Side-chain substitutions in a minibinder against a TetR-type protein

The target was an HTH tetR-type domain-containing protein, or possibly one domain of it: MVKQTFLNLPDEKKKRITAALLHEFSNHALIDAQVARIVKDANIARGAFYKYFDNLTDAYTYLYRIAIQEIHMNMHPSEKFDPAFFYDRVCEFISETQHSKYEAMMKLHMLRNEAALPSAMKTNSEQLLKMSPEMWSAMVLSHEVINSVFVDPENREKNLKRFKESLYLIDRGSKR

The starting binder was a helical design of 64 residues: MLTDEDISIVLFFGYIFGMKSEEALYEFLGMTKEEYDEMLEESKSAEELYDRLSEFYKENLKKQ

The predicted pose of the binder on its target:
Amino acid sequence: MVKQTFLNLPDEKKKRITAALLHEFSNHALIDAQVARIVKDANIARGAFYKYFDNLTDAYTYLYRIAIQEIHMNMHPSEKFDPAFFYDRVCEFISETQHSKYEAMMKLHMLRNEAALPSAMKTNSEQLLKMSPEMWSAMVLSHEVINSVFVDPENREKNLKRFKESLYLIDRGSKR
Amino acid sequence: MLTDEDISIVLFFGYIFGMKSEEALYEFLGMTKEEYDEMLEESKSAEELYDRLSEFYKENLKKQ
């Protein structure tokens, strides 16, 4: 977790350090990131970095939280499985990410950093096992199509079309 | 009370961002387990749960 010492900093200093984090994590995967580059870019002492964050993963997680907040999504849950809801939310996330200053960092997140985070080791959740087949399918397909847009942008439209068609097939199957 | 389907919608939100469990999700939001459990108990729909989690997250980034 980011430390209270950082959160209590004046806004200007928080912004300067956050900009240095964004620069580092937009150009380097988490495994390749270096405190030395961050502190030089932010004009802070190396010791000050550890007053603000326990490690690079904590600094990365703080930045990712800010990115998610600033990438606006409107998640209005439906009472039932709704293919249009999932499709629209995925398209909105992709568009907002691509129009944000966080695009390069988010691409590295999806391609490299997600698997390197401690949360990647928490694969079995009791709630995941309770999901209906249609909800589970929508989740997996949503994550896959998002990755495909950043890995294979030339086929963006084809991948999104297949995603949409798949959701409607699942919806028809669930109505039996 | 929330159904398993209501909770699945919240996990869908976390899953898109790589948080593949309730623990990963509420830790990402800056919540304790107790705060998360209380919010589940108080919320009456997936929409209400989503709104409460979103507001906590926004406030936590400001204060914390």

The modelled site was largely hydrophobic, with polar residues around it. The binder's first helix lay against the target's Met75, Pro77, Phe86, Phe93, Gln127, Met131, Met139 and His143. Its second and fourth helices met the target's Tyr64, Arg65, Ile68 and Gln69, and two binder glutamates paired with the target's Lys122.

Every structure and outcome here was computed, and none rests on a binding measurement. Each round made substitutions in the best binder so far, the incumbent, and was compared with it.

1. The binder's Glu23, on the second helix, went to Tyr. The glutamate had formed a salt bridge with the target's Lys122. Predicted binding was about the same, and the starting design stayed. The tyrosine lay against the target's Ser119 and Lys122 and hydrogen-bonded to the lysine, which probably compensated for the lost charge pair.

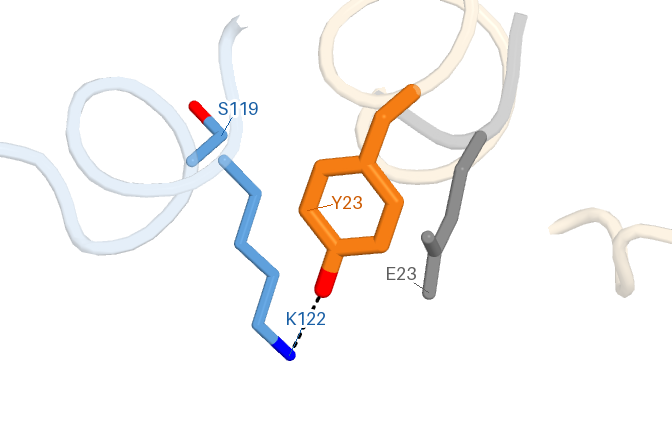
Glu23 to Tyr beside the target's Ser119 and Lys122, with the old side chain gray, the new one orange and target residues blue. Each close-up shows one of several predicted models, with close polar atoms joined by dashes; the text follows the consensus of the predictions, so the two can differ.

2. Near the binder's C-terminus, Lys63 went to Arg. This position had made a backbone hydrogen bond with the target's Gln4. The substitution was predicted to be tolerated but was not kept. The arginine only grazed the target's Gln4 and Leu7, suggesting that the lost bond had contributed little.

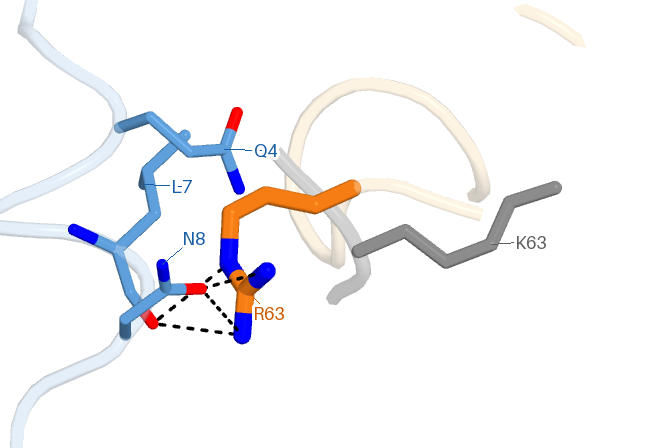
Lys63 to Arg, with the target's Gln4, Leu7 and Asn8.

3. In a binder loop, Gly30 went to Glu. The glycine had made only faint contact with the target's Met1 and Arg65. Predicted affinity rose, and this design became the incumbent. The glutamate formed a salt bridge with Arg65, so the likely gain came from offering that positive charge a partner where there had been no side chain. A second bridge also appeared, between the binder's Lys20 and the target's Glu114.

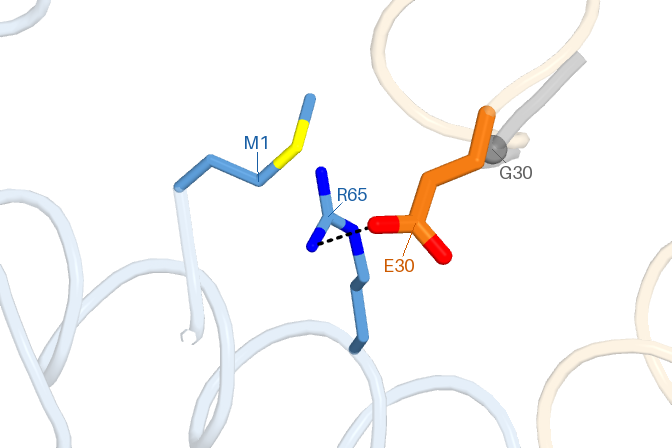
Gly30 to Glu, with the target's Met1 and Arg65.

4. On the binder's first helix, Phe13 went to Ile. The ring had rested against the target's Met73, Met75, Pro77 and Phe85. By the score the two designs were level, and phenylalanine stayed. Isoleucine reached only the two methionines, but a smaller hydrophobic side chain apparently sufficed there.

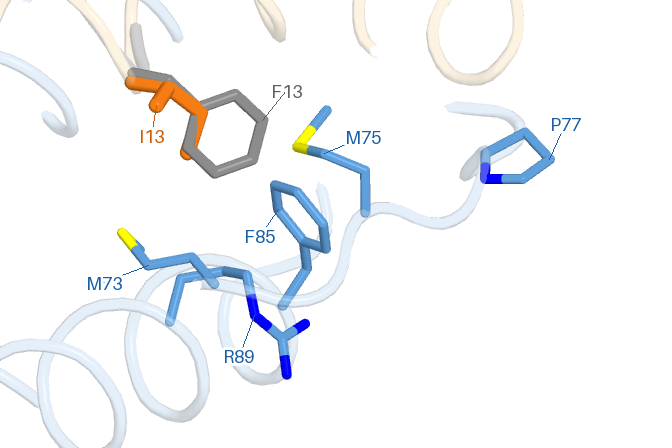
Phe13 to Ile, with the target's Met73, Met75, Pro77, Phe85 and Arg89.

5. The binder's Lys58, which brushed the target's Gln69 from the fourth helix, went to Arg. Predicted affinity hardly moved, and the incumbent remained. The arginine was just as loosely engaged with Gln69, as one might expect when exchanging similar charges at the edge of an interface.

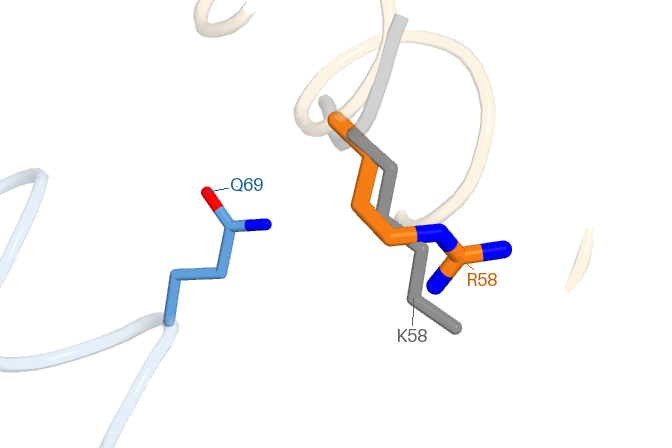
Lys58 to Arg, with the target's Gln69.

6. Three binder substitutions came together: Phe13 to Tyr, Phe17 to Met and Gly18 to Arg. On the target, Phe13 had contacted Met73, Met75, Pro77 and Phe85; Phe17 had lain against Ile68 and Phe93, with a backbone hydrogen bond to Tyr64; and Gly18 had skimmed Glu114. Predicted binding was far weaker, and the set was dropped. The variant could not be placed reliably on the target, so no contacts explained the result. A buried hydroxyl or the loss of a flexible loop glycine might have hurt, but neither was tested alone.

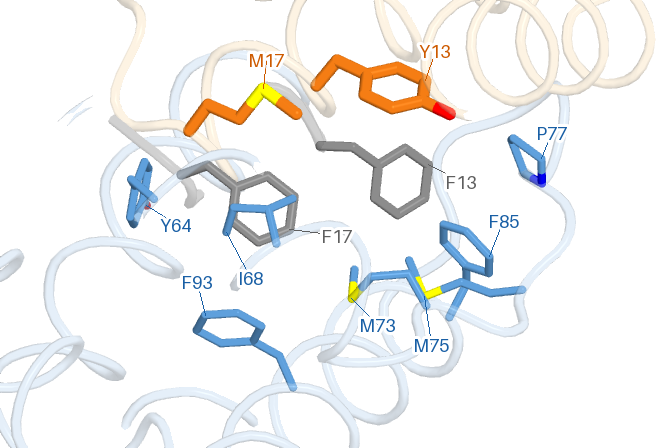
Phe17 to Met and Phe13 to Tyr, laid onto the incumbent's pose, with the target's Tyr64, Ile68, Met73, Met75, Pro77, Phe85 and Phe93.

7. The binder took Lys20 to Met, Glu47 to Val and Lys58 to Leu. Lys20 had paired with the target's Glu114 and touched His143. Glu47 had hydrogen-bonded to the target's His76 and touched Pro77, while Lys58 had brushed Gln69. The combination was predicted to be severely damaging and was discarded. Again the binding arrangement was too uncertain to read. Hydrophobic replacements could not have kept the salt bridge or the side-chain hydrogen bond, a plausible cost, though the blame could not be divided.

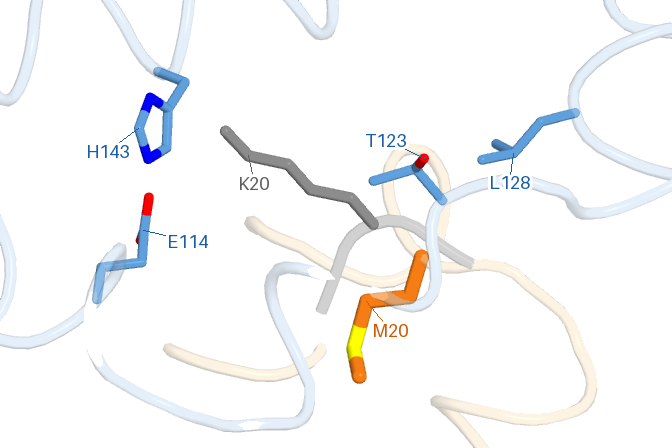
Lys20 to Met, laid onto the incumbent's pose, with the target's Glu114, Thr123, Leu128 and His143.

8. On the binder's first helix, Ile9 went to Tyr. Isoleucine had touched the target's Pro77, Glu79 and Met135. Predicted binding was far stronger, and the variant took over as incumbent. The tyrosine kept Pro77 and Met135, added the target's Met75 and Phe85, and hydrogen-bonded to the backbone of its Lys80. The ring seemed to fill hydrophobic space that isoleucine had left open, with its hydroxyl reaching the adjoining loop.

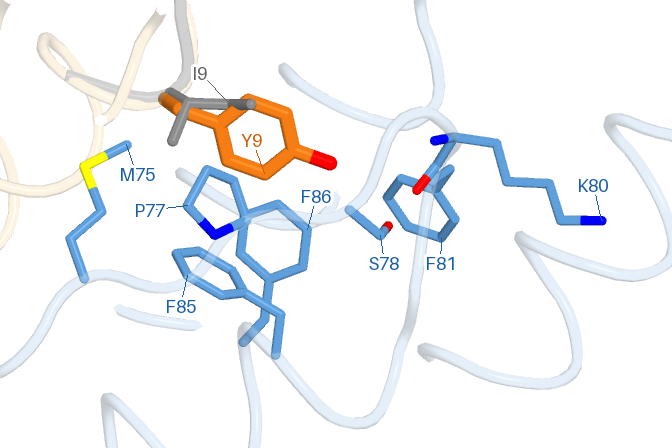
Ile9 to Tyr, with the target's Met75, Pro77, Ser78, Lys80, Phe81, Phe85 and Phe86.

9. The binder's Phe12 went to Tyr. It had sat among the target's Phe85, Phe86, Arg89, Met139 and Ser142. The substitution was predicted to be neutral and was not adopted. Tyrosine kept those neighbours except Phe85 and hydrogen-bonded to Ser142. The new bond may simply have repaid the cost of burying a hydroxyl.

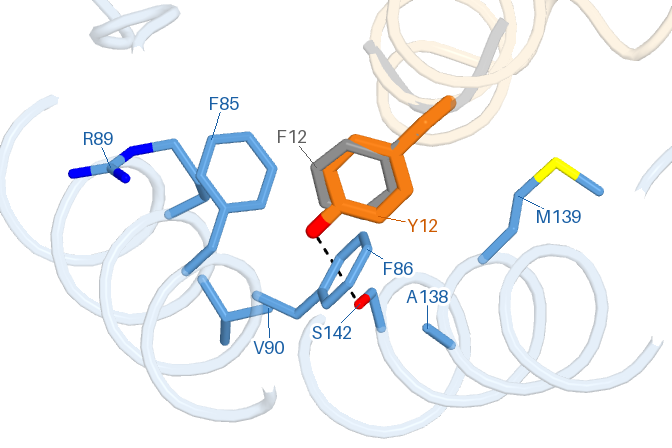
Phe12 to Tyr, with the target's Phe85, Phe86, Arg89, Val90, Ala138, Met139 and Ser142.

10. Three binder aromatics changed: Tyr15 to Phe, Phe17 to Ile and Tyr57 to Phe. On the target, Tyr15 had touched Met139 and His143, and Phe17 had touched Ile68, Met73 and Phe93. Tyr57 had lain along Arg65 and Gln69, hydrogen-bonding to the arginine's backbone. The variant was superior by the score, and all three substitutions entered the incumbent. Phe15 added the target's Val140, while Phe57 lost the hydrogen bond but reached Ile68. Ile17 gave up Met73 and retained a backbone bond to the target's Tyr64. Closer nonpolar packing was a reasonable explanation, although no single substitution could be credited.

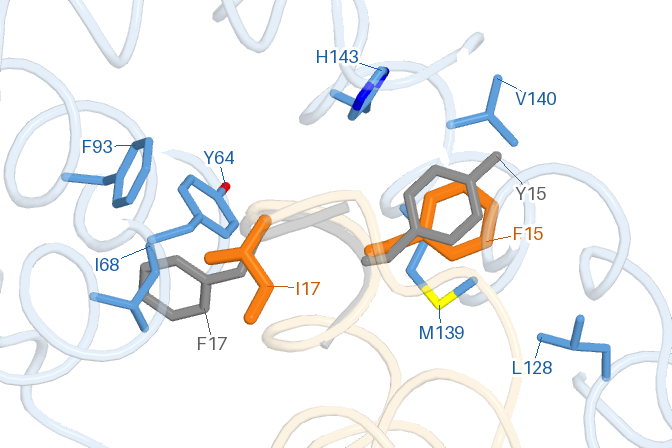
Phe17 to Ile and Tyr15 to Phe, with the target's Tyr64, Ile68, Phe93, Leu128, Met139, Val140 and His143.

11. The binder's Leu11, lying against the target's Gln127 and Met131, went to Val. Predicted affinity fell sharply, so leucine stayed. Valine touched the same residues, leaving the size of the loss poorly explained. Its shorter, beta-branched side chain may have fitted less snugly or suited the helix less well.

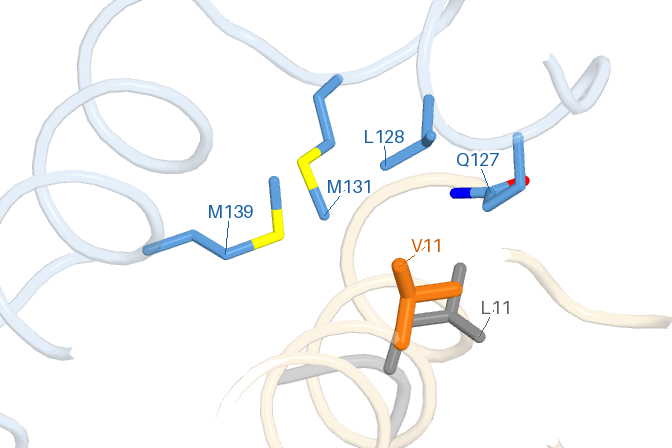
Leu11 to Val, with the target's Gln127, Leu128, Met131 and Met139.

12. On the binder's fourth helix, Ala46 went to Glu. The alanine had just reached the target's Met75 and Pro77. The result was markedly inferior by the score and was set aside. Glutamate pressed against Pro77 without a charge partner, and the binder's Tyr9 lost contact with Met75. A bulkier, charged group probably disturbed this nonpolar corner.

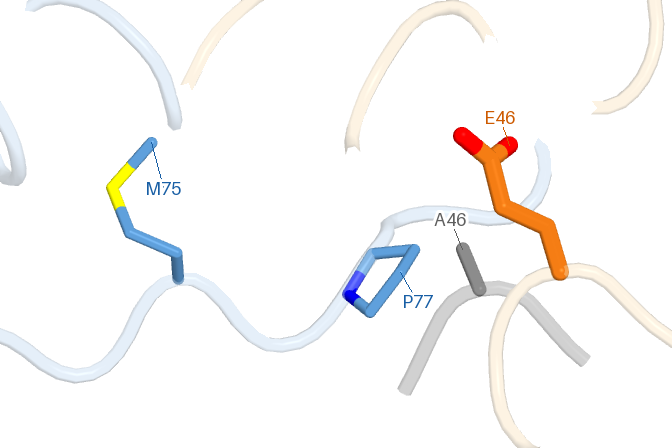
Ala46 to Glu, with the target's Met75 and Pro77.

13. The binder's Ile16 went to Phe. From the first helix, it had contacted the target's Met73, Phe93 and Ile146. Predicted binding was weaker, and isoleucine was retained. The ring added the target's Met75, Val90 and Ser142, but the binder's Tyr9, Phe12 and Phe13 each lost a partner. The extra bulk appeared to displace its neighbours, a reminder that touching more residues need not mean fitting better.

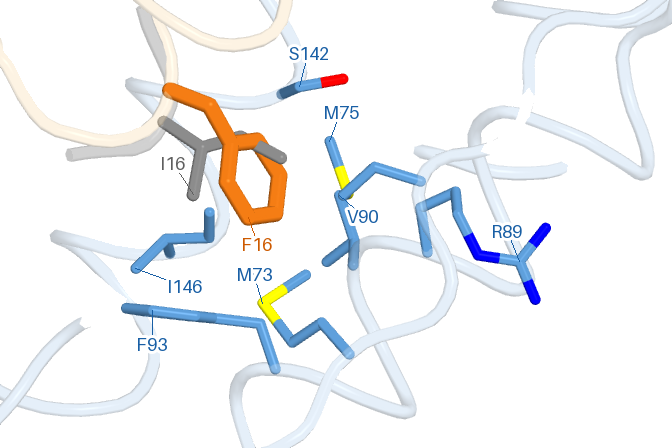
Ile16 to Phe, with the target's Met73, Met75, Arg89, Val90, Phe93, Ser142 and Ile146.

14. The binder received Tyr9 to Trp, Phe28 to Tyr and Phe57 to Tyr. On the target, Tyr9 had contacted Met75, Pro77, Phe85, Phe86 and Met135; Phe28 had covered Tyr64, Arg65 and Ile68; and Phe57 had met Arg65, Ile68 and Gln69. Predicted affinity dropped steeply, and none was kept. Trp9 left Met75 and spread along the target's loop to Ser78, Lys80 and Phe81. Both new tyrosines lost Ile68, although Tyr57 regained its hydrogen bond to the backbone of Arg65. An oversized ring or poorer coverage of Ile68 could have been responsible, but these effects were not separated.

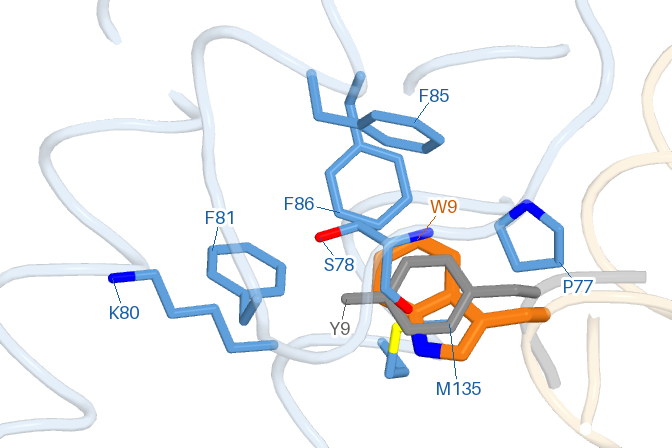
Tyr9 to Trp, with the target's Pro77, Ser78, Lys80, Phe81, Phe85, Phe86 and Met135.

15. Early in the binder's first helix, Ile7 went to Gly. Isoleucine had leaned on the target's Gln127. The substitution was predicted to be highly damaging, and the incumbent held. Glycine scarcely reached Gln127, and the binder's nearby Asp4 and Ser8 lost the target's Lys130 and Met131, respectively. Besides removing a side chain, glycine probably loosened the helix.

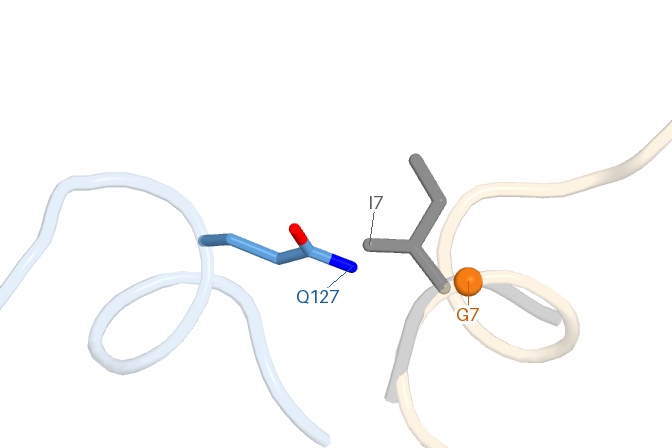
Ile7 to Gly, with the target's Gln127.

16. The binder's Phe12 went to Lys. Its ring had been surrounded by the target's Phe85, Phe86, Arg89, Met139 and Ser142. Predicted binding was much weaker, and phenylalanine remained. Lysine kept only Phe86 and Met139. Since tyrosine had been tolerated, the pocket seemed to accept a ring with a hydroxyl but not a slender, positively charged chain near Arg89.

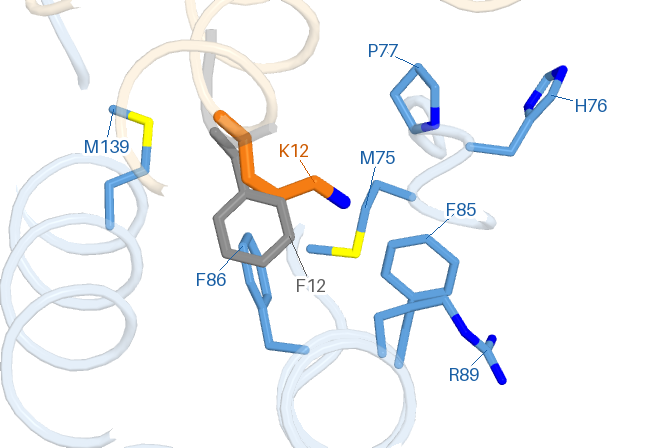
Phe12 to Lys, with the target's Met75, His76, Pro77, Phe85, Phe86, Arg89 and Met139.

The best design overall was the incumbent from round 10: MLTDEDISYVLFFGFIIGMKSEEALYEFLEMTKEEYDEMLEESKSAEELYDRLSEFFKENLKKQ

It carried Gly30 to Glu, Ile9 to Tyr, Tyr15 to Phe, Phe17 to Ile and Tyr57 to Phe. Its predicted binding was far stronger than that of the start, and its interface was modelled with confidence.

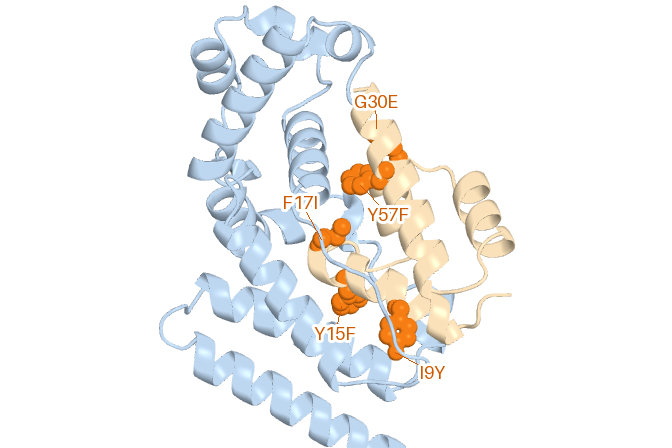
The whole final complex, with the target pale blue, the binder pale orange and the side chains that differ from the start as orange spheres.

For this target, the predictions favored a binder whose first helix carried well-fitted hydrophobic side chains. Tyrosine at position 9 gave the largest gain from a single substitution, probably through packing, since its hydrogen bond was absent from the final model. Position 12 suited phenylalanine or tyrosine, 11 preferred leucine to valine, and 16 preferred isoleucine to phenylalanine. Isoleucine was worth keeping at 7, while 13 accepted either phenylalanine or isoleucine. The binder's Phe15, Ile17 and Phe57 were favored as a set.

Around that core, the predictions favored an acid at binder position 30 to meet the target's Arg65 and a small alanine at 46, whereas 23, 58 and 63 tolerated the alternatives tried. They argued against charge at 12 or 46, glycine at 7, extra bulk at 16, and making 20, 47 and 58 hydrophobic all at once.